# Reading a Binding Surface: Leucines, Charges and a Flexible Loop

Picture an arginine on a protein's surface with leucines for neighbours. What should a binder set against it? The protein is deoxyribose-phosphate aldolase from Agrobacterium fabrum, possibly only one domain of it, and the binder is a 91-residue minibinder.

Target sequence: MTMELQRPREAAALTLSLLDLTNLREDCTPQQIATLCQRAHTEFGNTAAICIWPRFVAQARAAFGKDHTIRIATVVNFPSGDLDVATVVAETEAAIGDGADEIDLVIPYRKFMAGDESAVAEMIAAVRKACAAPVLLKVILETGELKDKALIRRASEIAIAEGADFIKTSTGKVAVNATLEAADIMLQAIRDSKKKVGFKPAGGIGTVEDATLYLRLAETIMAPNWAMPSTFRFGASGVLDDVLNVLAGGEPAKAASGY
Starting binder sequence: MEEDERKEIYLELKKYLKEGEFKRYDILELLVRFENVLGEYVEVANKFFKEYGNGLYNSDDDDDDLKKFIKAFIKFMEENFGLDDDDDDDV

Modelled complex:
Amino acid sequence: MTMELQRPREAAALTLSLLDLTNLREDCTPQQIATLCQRAHTEFGNTAAICIWPRFVAQARAAFGKDHTIRIATVVNFPSGDLDVATVVAETEAAIGDGADEIDLVIPYRKFMAGDESAVAEMIAAVRKACAAPVLLKVILETGELKDKALIRRASEIAIAEGADFIKTSTGKVAVNATLEAADIMLQAIRDSKKKVGFKPAGGIGTVEDATLYLRLAETIMAPNWAMPSTFRFGASGVLDDVLNVLAGGEPAKAASGY
Amino acid sequence: MEEDERKEIYLELKKYLKEGEFKRYDILELLVRFENVLGEYVEVANKFFKEYGNGLYNSDDDDDDLKKFIKAFIKFMEENFGLDDDDDDDV
Repeated sequence: MTMELQRPREAAALTLSLLDLTNLREDCTPQQIATLCQRAHTEFGNTAAICIWPRFVAQARAAFGKDHTIRIATVVNFPSGDLDVATVVAETEAAIGDGADEIDLVIPYRKFMAGDESAVAEMIAAVRKACAAPVLLKVILETGELKDKALIRRASEIAIAEGADFIKTSTGKVAVNATLEAADIMLQAIRDSKKKVGFKPAGGIGTVEDATLYLRLAETIMAPNWAMPSTFRFGASGVLDDVLNVLAGGEPAKAASGY
Repeated sequence: MEEDERKEIYLELKKYLKEGEFKRYDILELLVRFENVLGEYVEVANKFFKEYGNGLYNSDDDDDDLKKFIKAFIKFMEENFGLDDDDDDDV
């Protein structure tokens, strides 16, 4: 295999096609969701999905109708990971009933940090069962709270074993979200599993350059051209502006402290 | 500025090699920064990446292949961008 230069416009186009365009602000309004749904359609192509609060899923489904080319993703057990299994299953079923295509589940990561692996497996298995095909299940590990490499690796393995379609780094609601260190661990867990499981870095990805780092890492761990909408998503919001700027012929924004 | 950024990348590569503490993603960060500052050197950089870039794809996670890539990257930068090895007393 041969490494090739990553051109900014190609990286931007790929980033756009992999974007789960997100609004999970606590004060998000129906008007802001209407705007998000419109922004997911661009002159350069569509985002992969939108990612929104469960209370907005029915609105988004009404906006998209029977068109599922832009997926509707929502969150459950979010952001705390502390709800009981029955409650999270109910959230999942309601969101699917409202028209969600994809479910992003937060594991009970505090119980996991206290040594309770079975709580994680039980939660994922129950939600997996509620997510009948073709509903995708993405499992949020909250890597910035786990911190420890062995915990991130083990949470990845549990989620993969319990049938996650994607493993996802972060809620976006904590101090540390996606990092290359966590992505490295999670991608290696996916590779070593030999299972078709995707990866979703989320939070803190603001530029095409940021996105390119994750794409390059995935390339080197998995394979050239491995990242496609069925295997890789970005959980991000502000990056869309830089993507559109680069695709229109502007200069890529450079990563800087404080993003 | 592209010259200044290339010089920073070069110095960071040398620092990683000297200290011996780095991961593949540390080198990828420098590579992505470098890809953004190629200017007129795109063709010669592409030839370098085609020849040496497989050191970044490592099924064994062997640090030796990554170190070989870093050394090749440093030499490539010295030869094509007029960058000096400040730790080399022969100048």

The arginine is the target's R216, with L213 and L217 close by on its helix. Nearby lies the target's N-terminal loop, including L5 and Q6. In the starting model, the binder's helix 2 faces R216, its helix 3 meets L5, and its loop residue Y57 reaches M3 and E219. No binding has been measured here: the structures and the effects are all computed.

Each step tests one or more substitutions on the reference, meaning the best design so far. Try to answer each question before reading on.

## Helix 2 beside R216

Q: The binder's L28, on helix 2, lies against the target's R216, L217 and T220. Does L28Y make the binder–target association less stable?

A: Yes, the association is predicted to become much less stable, and the reference stays as it is. The leucine's contacts give way to a model with no dependable placement. Tyrosine is bulkier and carries a hydroxyl, so it probably fits poorly in a spot that suits leucine.

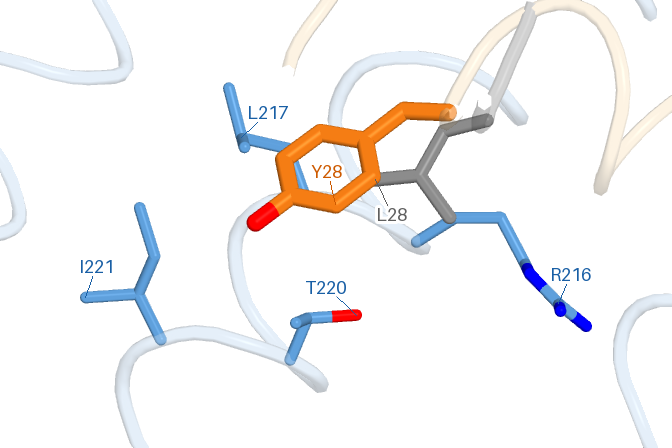
Close-up of L28Y with the target's R216, L217, T220 and I221; the old side chain is gray, the new one orange and the target's residues blue. In every panel, a dashed line is a polar contact in that particular model; only those that persist from model to model count as bonds in the text.

Q: Four substitutions now fall together on helix 2: L31P, V32A, E35Y and V37A. Answer with up, down, or flat: how does this variant affect binding?

A: Down, and by a large margin in the prediction, so the reference is kept. Before the change, V32 touches the target's T212 and L213, while E35 meets L5 and Q6 and forms a salt bridge with R216. L31 has only a marginal contact and V37 none that lasts. Afterwards the binder has no reliable position. Proline tends to disrupt helices, which may contribute, but the four effects can't be separated.

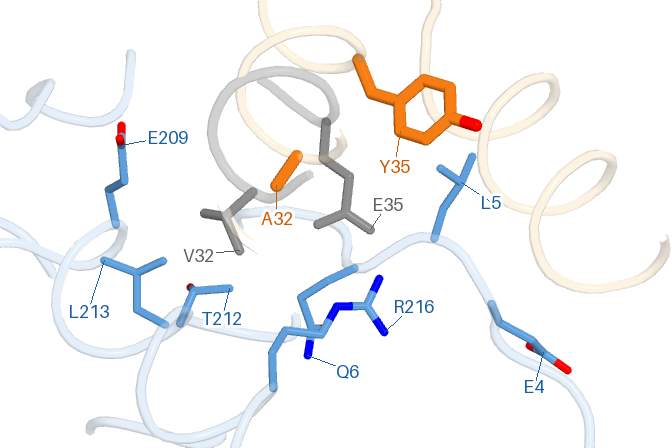
Close-up of V32A and E35Y, laid onto the earlier design's pose, with the target's E4, L5, Q6, E209, T212, L213 and R216.

## Helix 2 towards E209, and the Y57 loop

Q: The next step spans helix 2, helix 3 and two loops: V32Q, L38V, N46E and Y57F. Is it deleterious to binding of the target?

A: No, it is predicted to be neutral, and the reference stands. Q32 gains a side-chain hydrogen bond to the backbone of the target's E209 and still touches L213. V38 loses L5, whereas E46 keeps it. F57 still meets T2, M3 and T220 and adds P224, but gives up M1 and the hydrogen bond to E219, as expected without a hydroxyl. Gains and losses may cancel here.

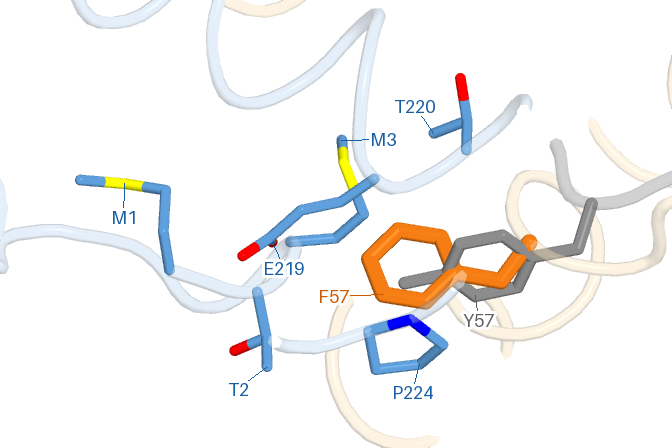
Close-up of Y57F with the target's M1, T2, M3, E219, T220 and P224.

Q: Now V32Q comes alone. With it, is binding to the target tightened or loosened?

A: Tightened, by the look of the prediction, and V32Q joins the reference. V32 rests on the target's T212 and L213; Q32 trades T212 for E209, touching it and hydrogen-bonding to its backbone. An amide can make that bond and valine's side chain cannot, which is the likely reason. Around it, the binder's R24 reaches L217, E29 reaches L180, and L28 swaps T220 for M3. Y57 lets go of M1.

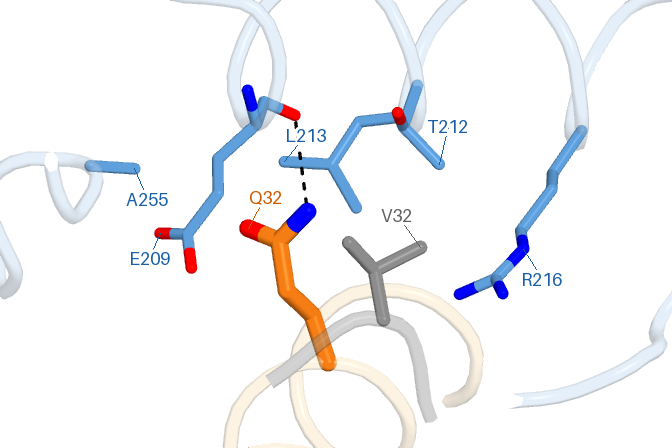
Close-up of V32Q with the target's E209, T212, L213, R216 and A255.

Q: Suppose someone swapped in E8K on helix 1, E29I and N36R on helix 2, and F49L on helix 3. Would that be an upgrade for binding?

A: Yes, a predicted upgrade, and all four enter the reference. K8 touches nothing on the target, just like E8. I29 keeps E29's contacts with L180 and L213, and L49 keeps F49's contact with L5. R36 forms a salt bridge with E209, where N36 has only a marginal contact. Greasy isoleucine probably suits those two leucines better than a charged glutamate, but this step alone can't show which substitution matters.

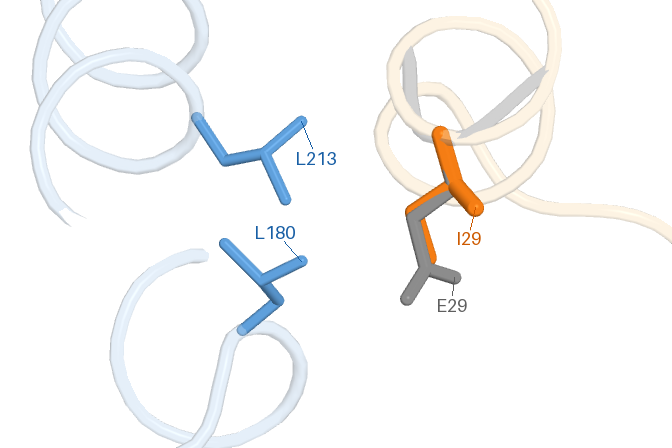
Close-up of E29I with the target's L180 and L213.

Q: R36N reverses one of those four. Does it make the binder–target association less stable?

A: No, the predicted stability is about the same, and the reference keeps R36. The salt bridge with the target's E209 disappears, and N36 hydrogen-bonds to K254 instead. One polar contact seems to stand in for the other, so N36R is unlikely to account for much of the previous gain.

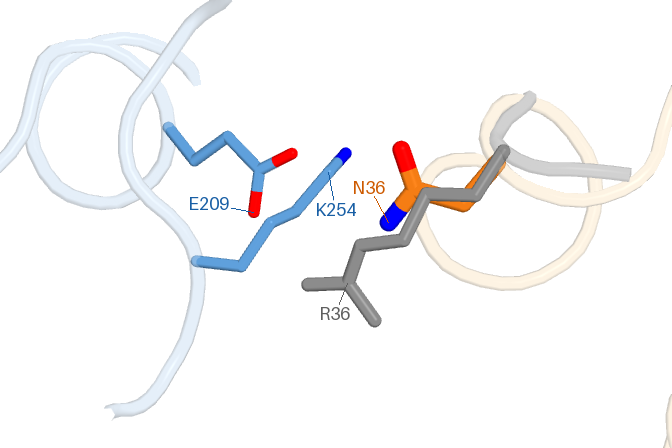
Close-up of R36N with the target's E209 and K254.

## Helix 1, then helix 3 and the N-terminal loop

Q: K14R sits on the binder's helix 1. Answer with up, down, or flat: how does the variant affect binding?

A: Flat, according to the prediction, so the reference is unchanged. Neither K14 nor R14 has a lasting contact with the target. Both are positively charged, so little is expected to change.

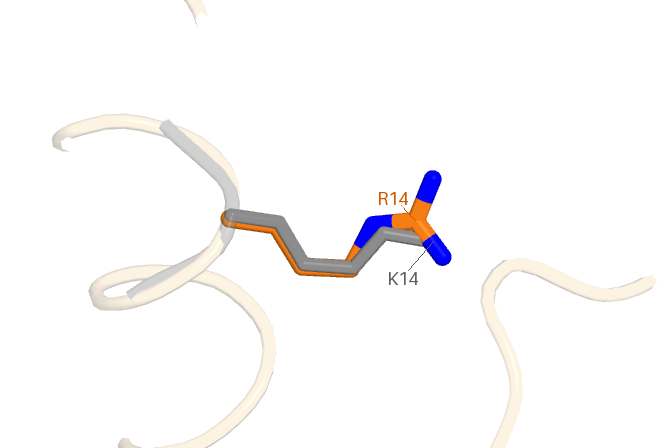
Close-up of K14R, with no target residue near enough to be drawn.

Q: R24L and Q32M on helix 2 are combined with N46K and L56E on helix 3. Is this set deleterious to binding of the target?

A: Yes, strongly so in the prediction, and the reference holds. The starting contacts are R24 against L217, T220 and I221, Q32 at E209 and L213, and N46 at E4 and L5, with a side-chain hydrogen bond to L5's backbone. L56 is only marginal. None can be traced afterwards, because the model finds no trustworthy arrangement. Methionine can't replace glutamine's hydrogen bond, a possible part of the loss.

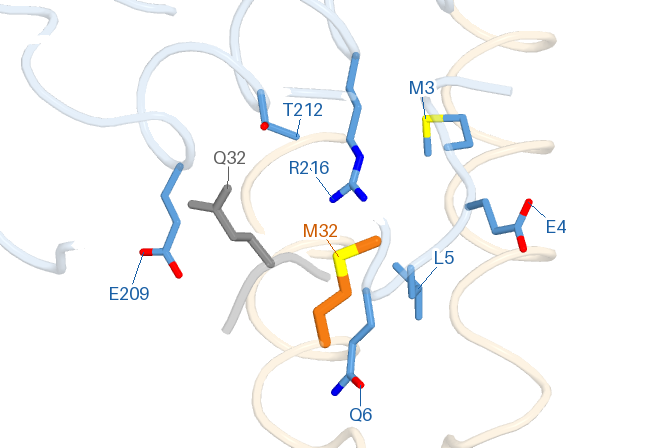
Close-up of Q32M, laid onto the earlier design's pose, with the target's M3, E4, L5, Q6, E209, T212 and R216.

Q: N46L tests that helix 3 position by itself. With it, is binding to the target tightened or loosened?

A: Loosened, by the look of the prediction, though less drastically than in the previous step. The reference keeps N46. L46 still touches the target's L5 but loses E4 and the hydrogen bond to L5's backbone, which a leucine side chain can't make. Elsewhere, L31 loses L5, V42 loses Q6, and E35's backbone loses its hydrogen bond to Q6. L56 picks up M3, apparently too little to compensate.

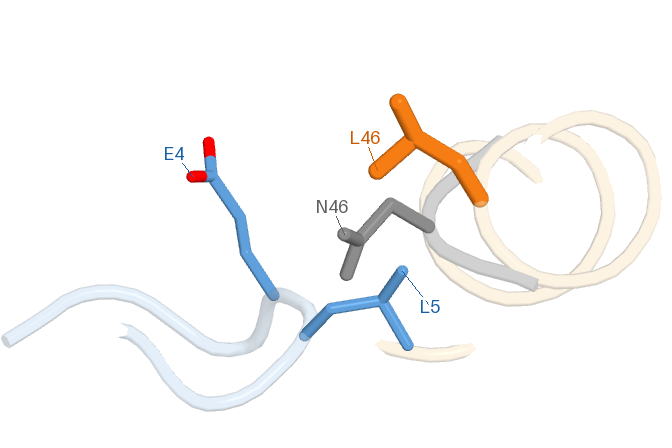
Close-up of N46L with the target's E4 and L5.

Q: Suppose someone swapped in Q32K and E35A on helix 2 with A45W and N46Y on helix 3. Would that be an upgrade for binding?

A: No, a large predicted downgrade, and the reference remains. K32 replaces the hydrogen bond to E209's backbone with a salt bridge to D210. A35 loses everything E35 has: contact with L5 and Q6, hydrogen bonds with Q6, and the salt bridge with R216. W45 finds no lasting contact, and Y46 moves from E4 and L5 to Q6. The whole binder shifts. Losing the negative charge opposite R216 probably hurts, but the step doesn't isolate it.

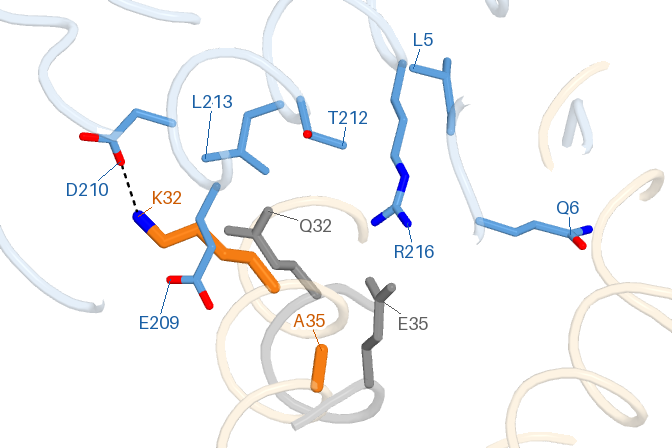
Close-up of Q32K and E35A with the target's L5, Q6, E209, D210, T212, L213 and R216.

## The Y57 corner and the ends of helix 2

Q: L31Y and R36L on helix 2 join V42I on helix 3 and Y57L in the loop. Does this combination make the binder–target association less stable?

A: Yes, much less stable in the prediction, so the reference carries on. Y31 gives up L5, L36 loses the salt bridge with E209, and I42 loses Q6. L57 keeps only faint contact with E219 and T220, losing M3, P224 and the hydrogen bond to E219. E35's side chain also lets go of Q6, while Q32 gains a hydrogen bond to R216. Leucine has neither tyrosine's ring nor its hydroxyl, so Y57L may be a sizeable part of the loss.

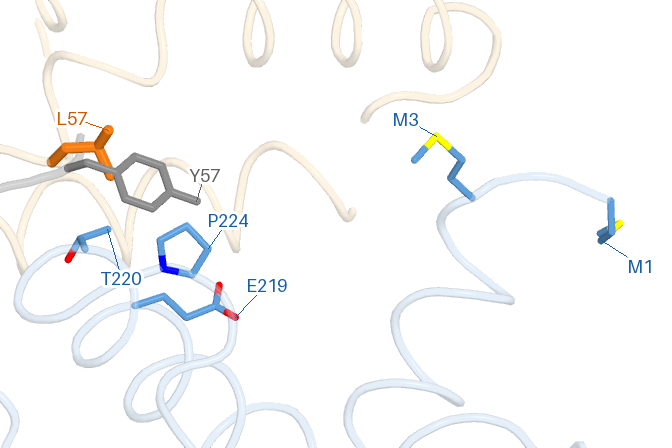
Close-up of Y57L with the target's M1, M3, E219, T220 and P224.

Q: Next come K23P in the loop before helix 2, R36M on helix 2, and N46L and L56V on helix 3. Answer with up, down, or flat: how does this variant affect binding?

A: Down, with a large predicted drop, and the reference is retained. K23 starts near the target's K149, a like charge; R36 pairs with E209, N46 holds E4 and L5, and L56 is marginal. No reliable placement survives. N46L is already harmful alone, but this fall is larger, so the other substitutions probably add to it.

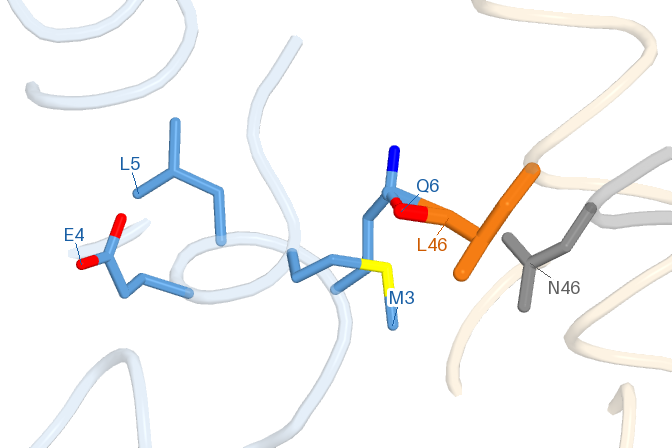
Close-up of N46L with the target's M3, E4, L5 and Q6.

Q: K23R and L38F, both in loops, accompany L28K and E35Y on helix 2. Is this set deleterious to binding of the target?

A: Yes, severely in the prediction, and the reference is kept. L28 normally lies against M3, R216 and L217, E35 bridges to R216, and L38 touches L5 and Q6. With the changes, the model can't place the binder confidently. The step adds a positive charge near the target's R216 and removes a negative one, a plausible source of repulsion.

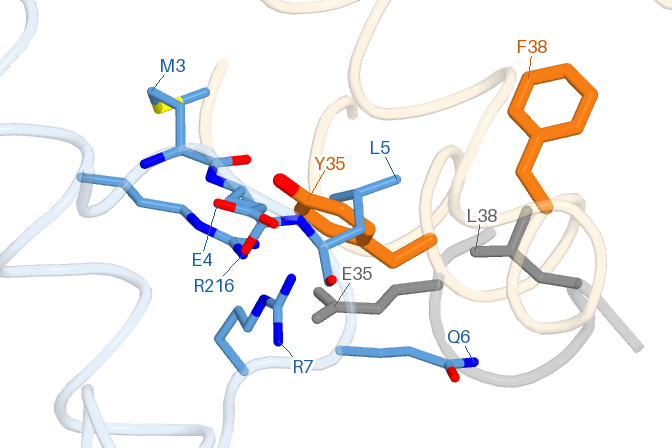
Close-up of E35Y and L38F, laid onto the earlier design's pose, with the target's M3, E4, L5, Q6, R7 and R216.

Q: I29F, L31V and Q32F change helix 2 while L49A changes helix 3. With them, is binding to the target tightened or loosened?

A: Loosened, and heavily, by the look of the prediction; the reference stays. I29 rests on L180 and L213, L31 and L49 on L5, and Q32 on E209 and L213. The new model has no settled interface to compare. Two side chains grow and two shrink, so a poorer fit is likely, though no single culprit emerges.

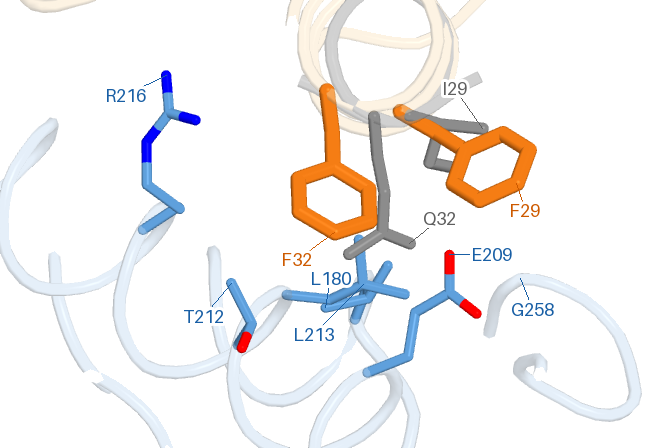
Close-up of Q32F and I29F with the target's L180, E209, T212, L213, R216 and G258.

Q: Suppose someone swapped in L31F and Q32L on helix 2 with N46S and L56A on helix 3. Would that be an upgrade for binding?

A: No, a steep predicted downgrade, and nothing is carried forward. L31's contact with L5 and the polar contacts of Q32 and N46 can't be followed into the new model, which is too uncertain. Leucine at 32 can't hydrogen-bond to E209's backbone, one likely cost among several.

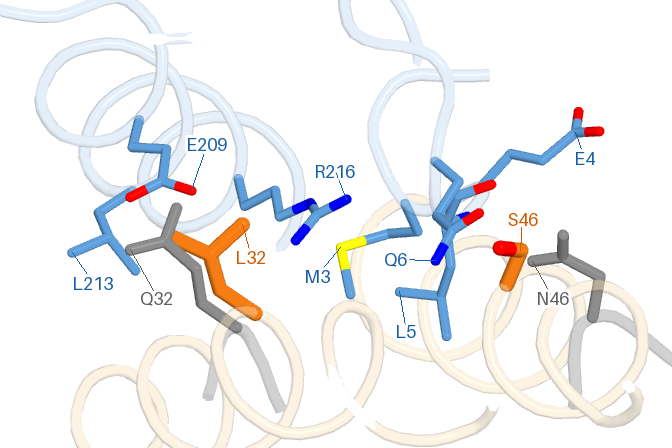
Close-up of Q32L and N46S, laid onto the earlier design's pose, with the target's M3, E4, L5, Q6, E209, L213 and R216.

Q: L38I is a lone substitution in the loop after helix 2. Does it make the binder–target association less stable?

A: No, predicted stability is about the same, and the reference keeps L38. I38 still touches the target's Q6 but loses L5, which the binder's F34 now reaches. The two side chains are similar in size and greasiness, which fits the small effect.

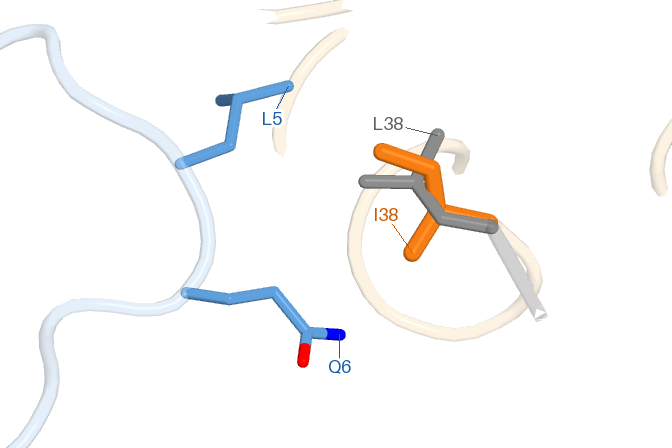
Close-up of L38I with the target's L5 and Q6.

Q: Y25D on helix 2, L38I in the loop, L56A on helix 3 and Y57E in the next loop arrive together. Answer with up, down, or flat: how does this variant affect binding?

A: Down, by a wide predicted margin, so the reference is unchanged. Y25 lies against L180, E181 and D184; Y57 meets M3, T220 and P224 and hydrogen-bonds to E219. The new model gives no dependable view of either site. L38I is neutral alone, so suspicion falls on the others. Two new acids near the target's own acids probably repel.

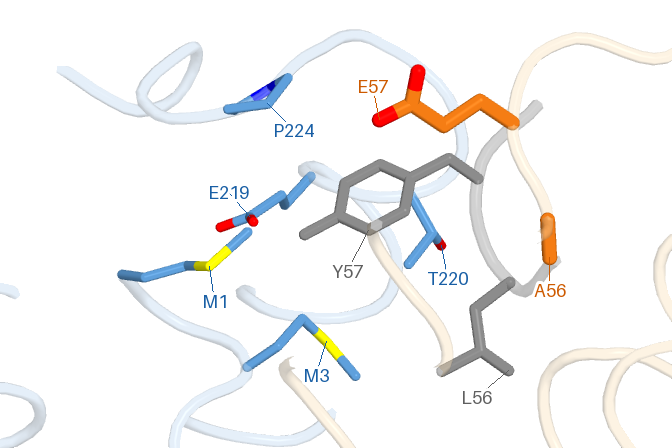
Close-up of Y57E and L56A, laid onto the earlier design's pose, with the target's M1, M3, E219, T220 and P224.

The best design overall is therefore the reference carrying V32Q, E8K, E29I, N36R and F49L, predicted to be far better than the start.

Final binder sequence: MEEDERKKIYLELKKYLKEGEFKRYDILILLQRFERVLGEYVEVANKFLKEYGNGLYNSDDDDDDLKKFIKAFIKFMEENFGLDDDDDDDV

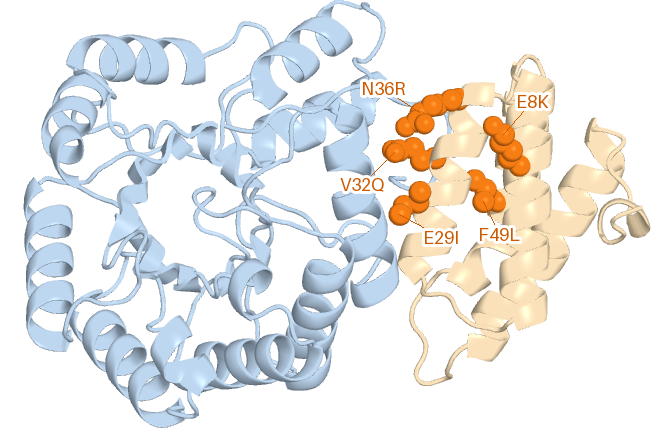
The whole final complex, with the target pale blue, the binder pale orange and the side chains that differ from the start shown as orange spheres.

## What this target wants from a binder

The predictions favor a helix that offers grease to the target's leucines and polar groups to its charges. Leucine at binder position 28 has the clearest support on the greasy side, since tyrosine alone is costly there. Isoleucine at 29 and leucine at 49 belong to a winning set, but their separate shares are unknown.

Position 32 wants a side chain that can hydrogen-bond to E209's backbone: glutamine beats valine directly, and no later replacement comes out ahead, though each is tested in company. Position 46 favors asparagine over leucine at the target's L5. E35, opposite R216, and Y57, beside E219, look worth keeping, but their replacements are never tested alone.

Some positions are forgiving. Arginine and asparagine serve equally at 36, leucine and isoleucine at 38, and lysine and arginine at 14, away from the target.

What is best avoided? Proline within helix 2, positive charge facing R216, and acids near E181, D184 or E219 are all sensible cautions, although each rests on grouped substitutions and remains an inference.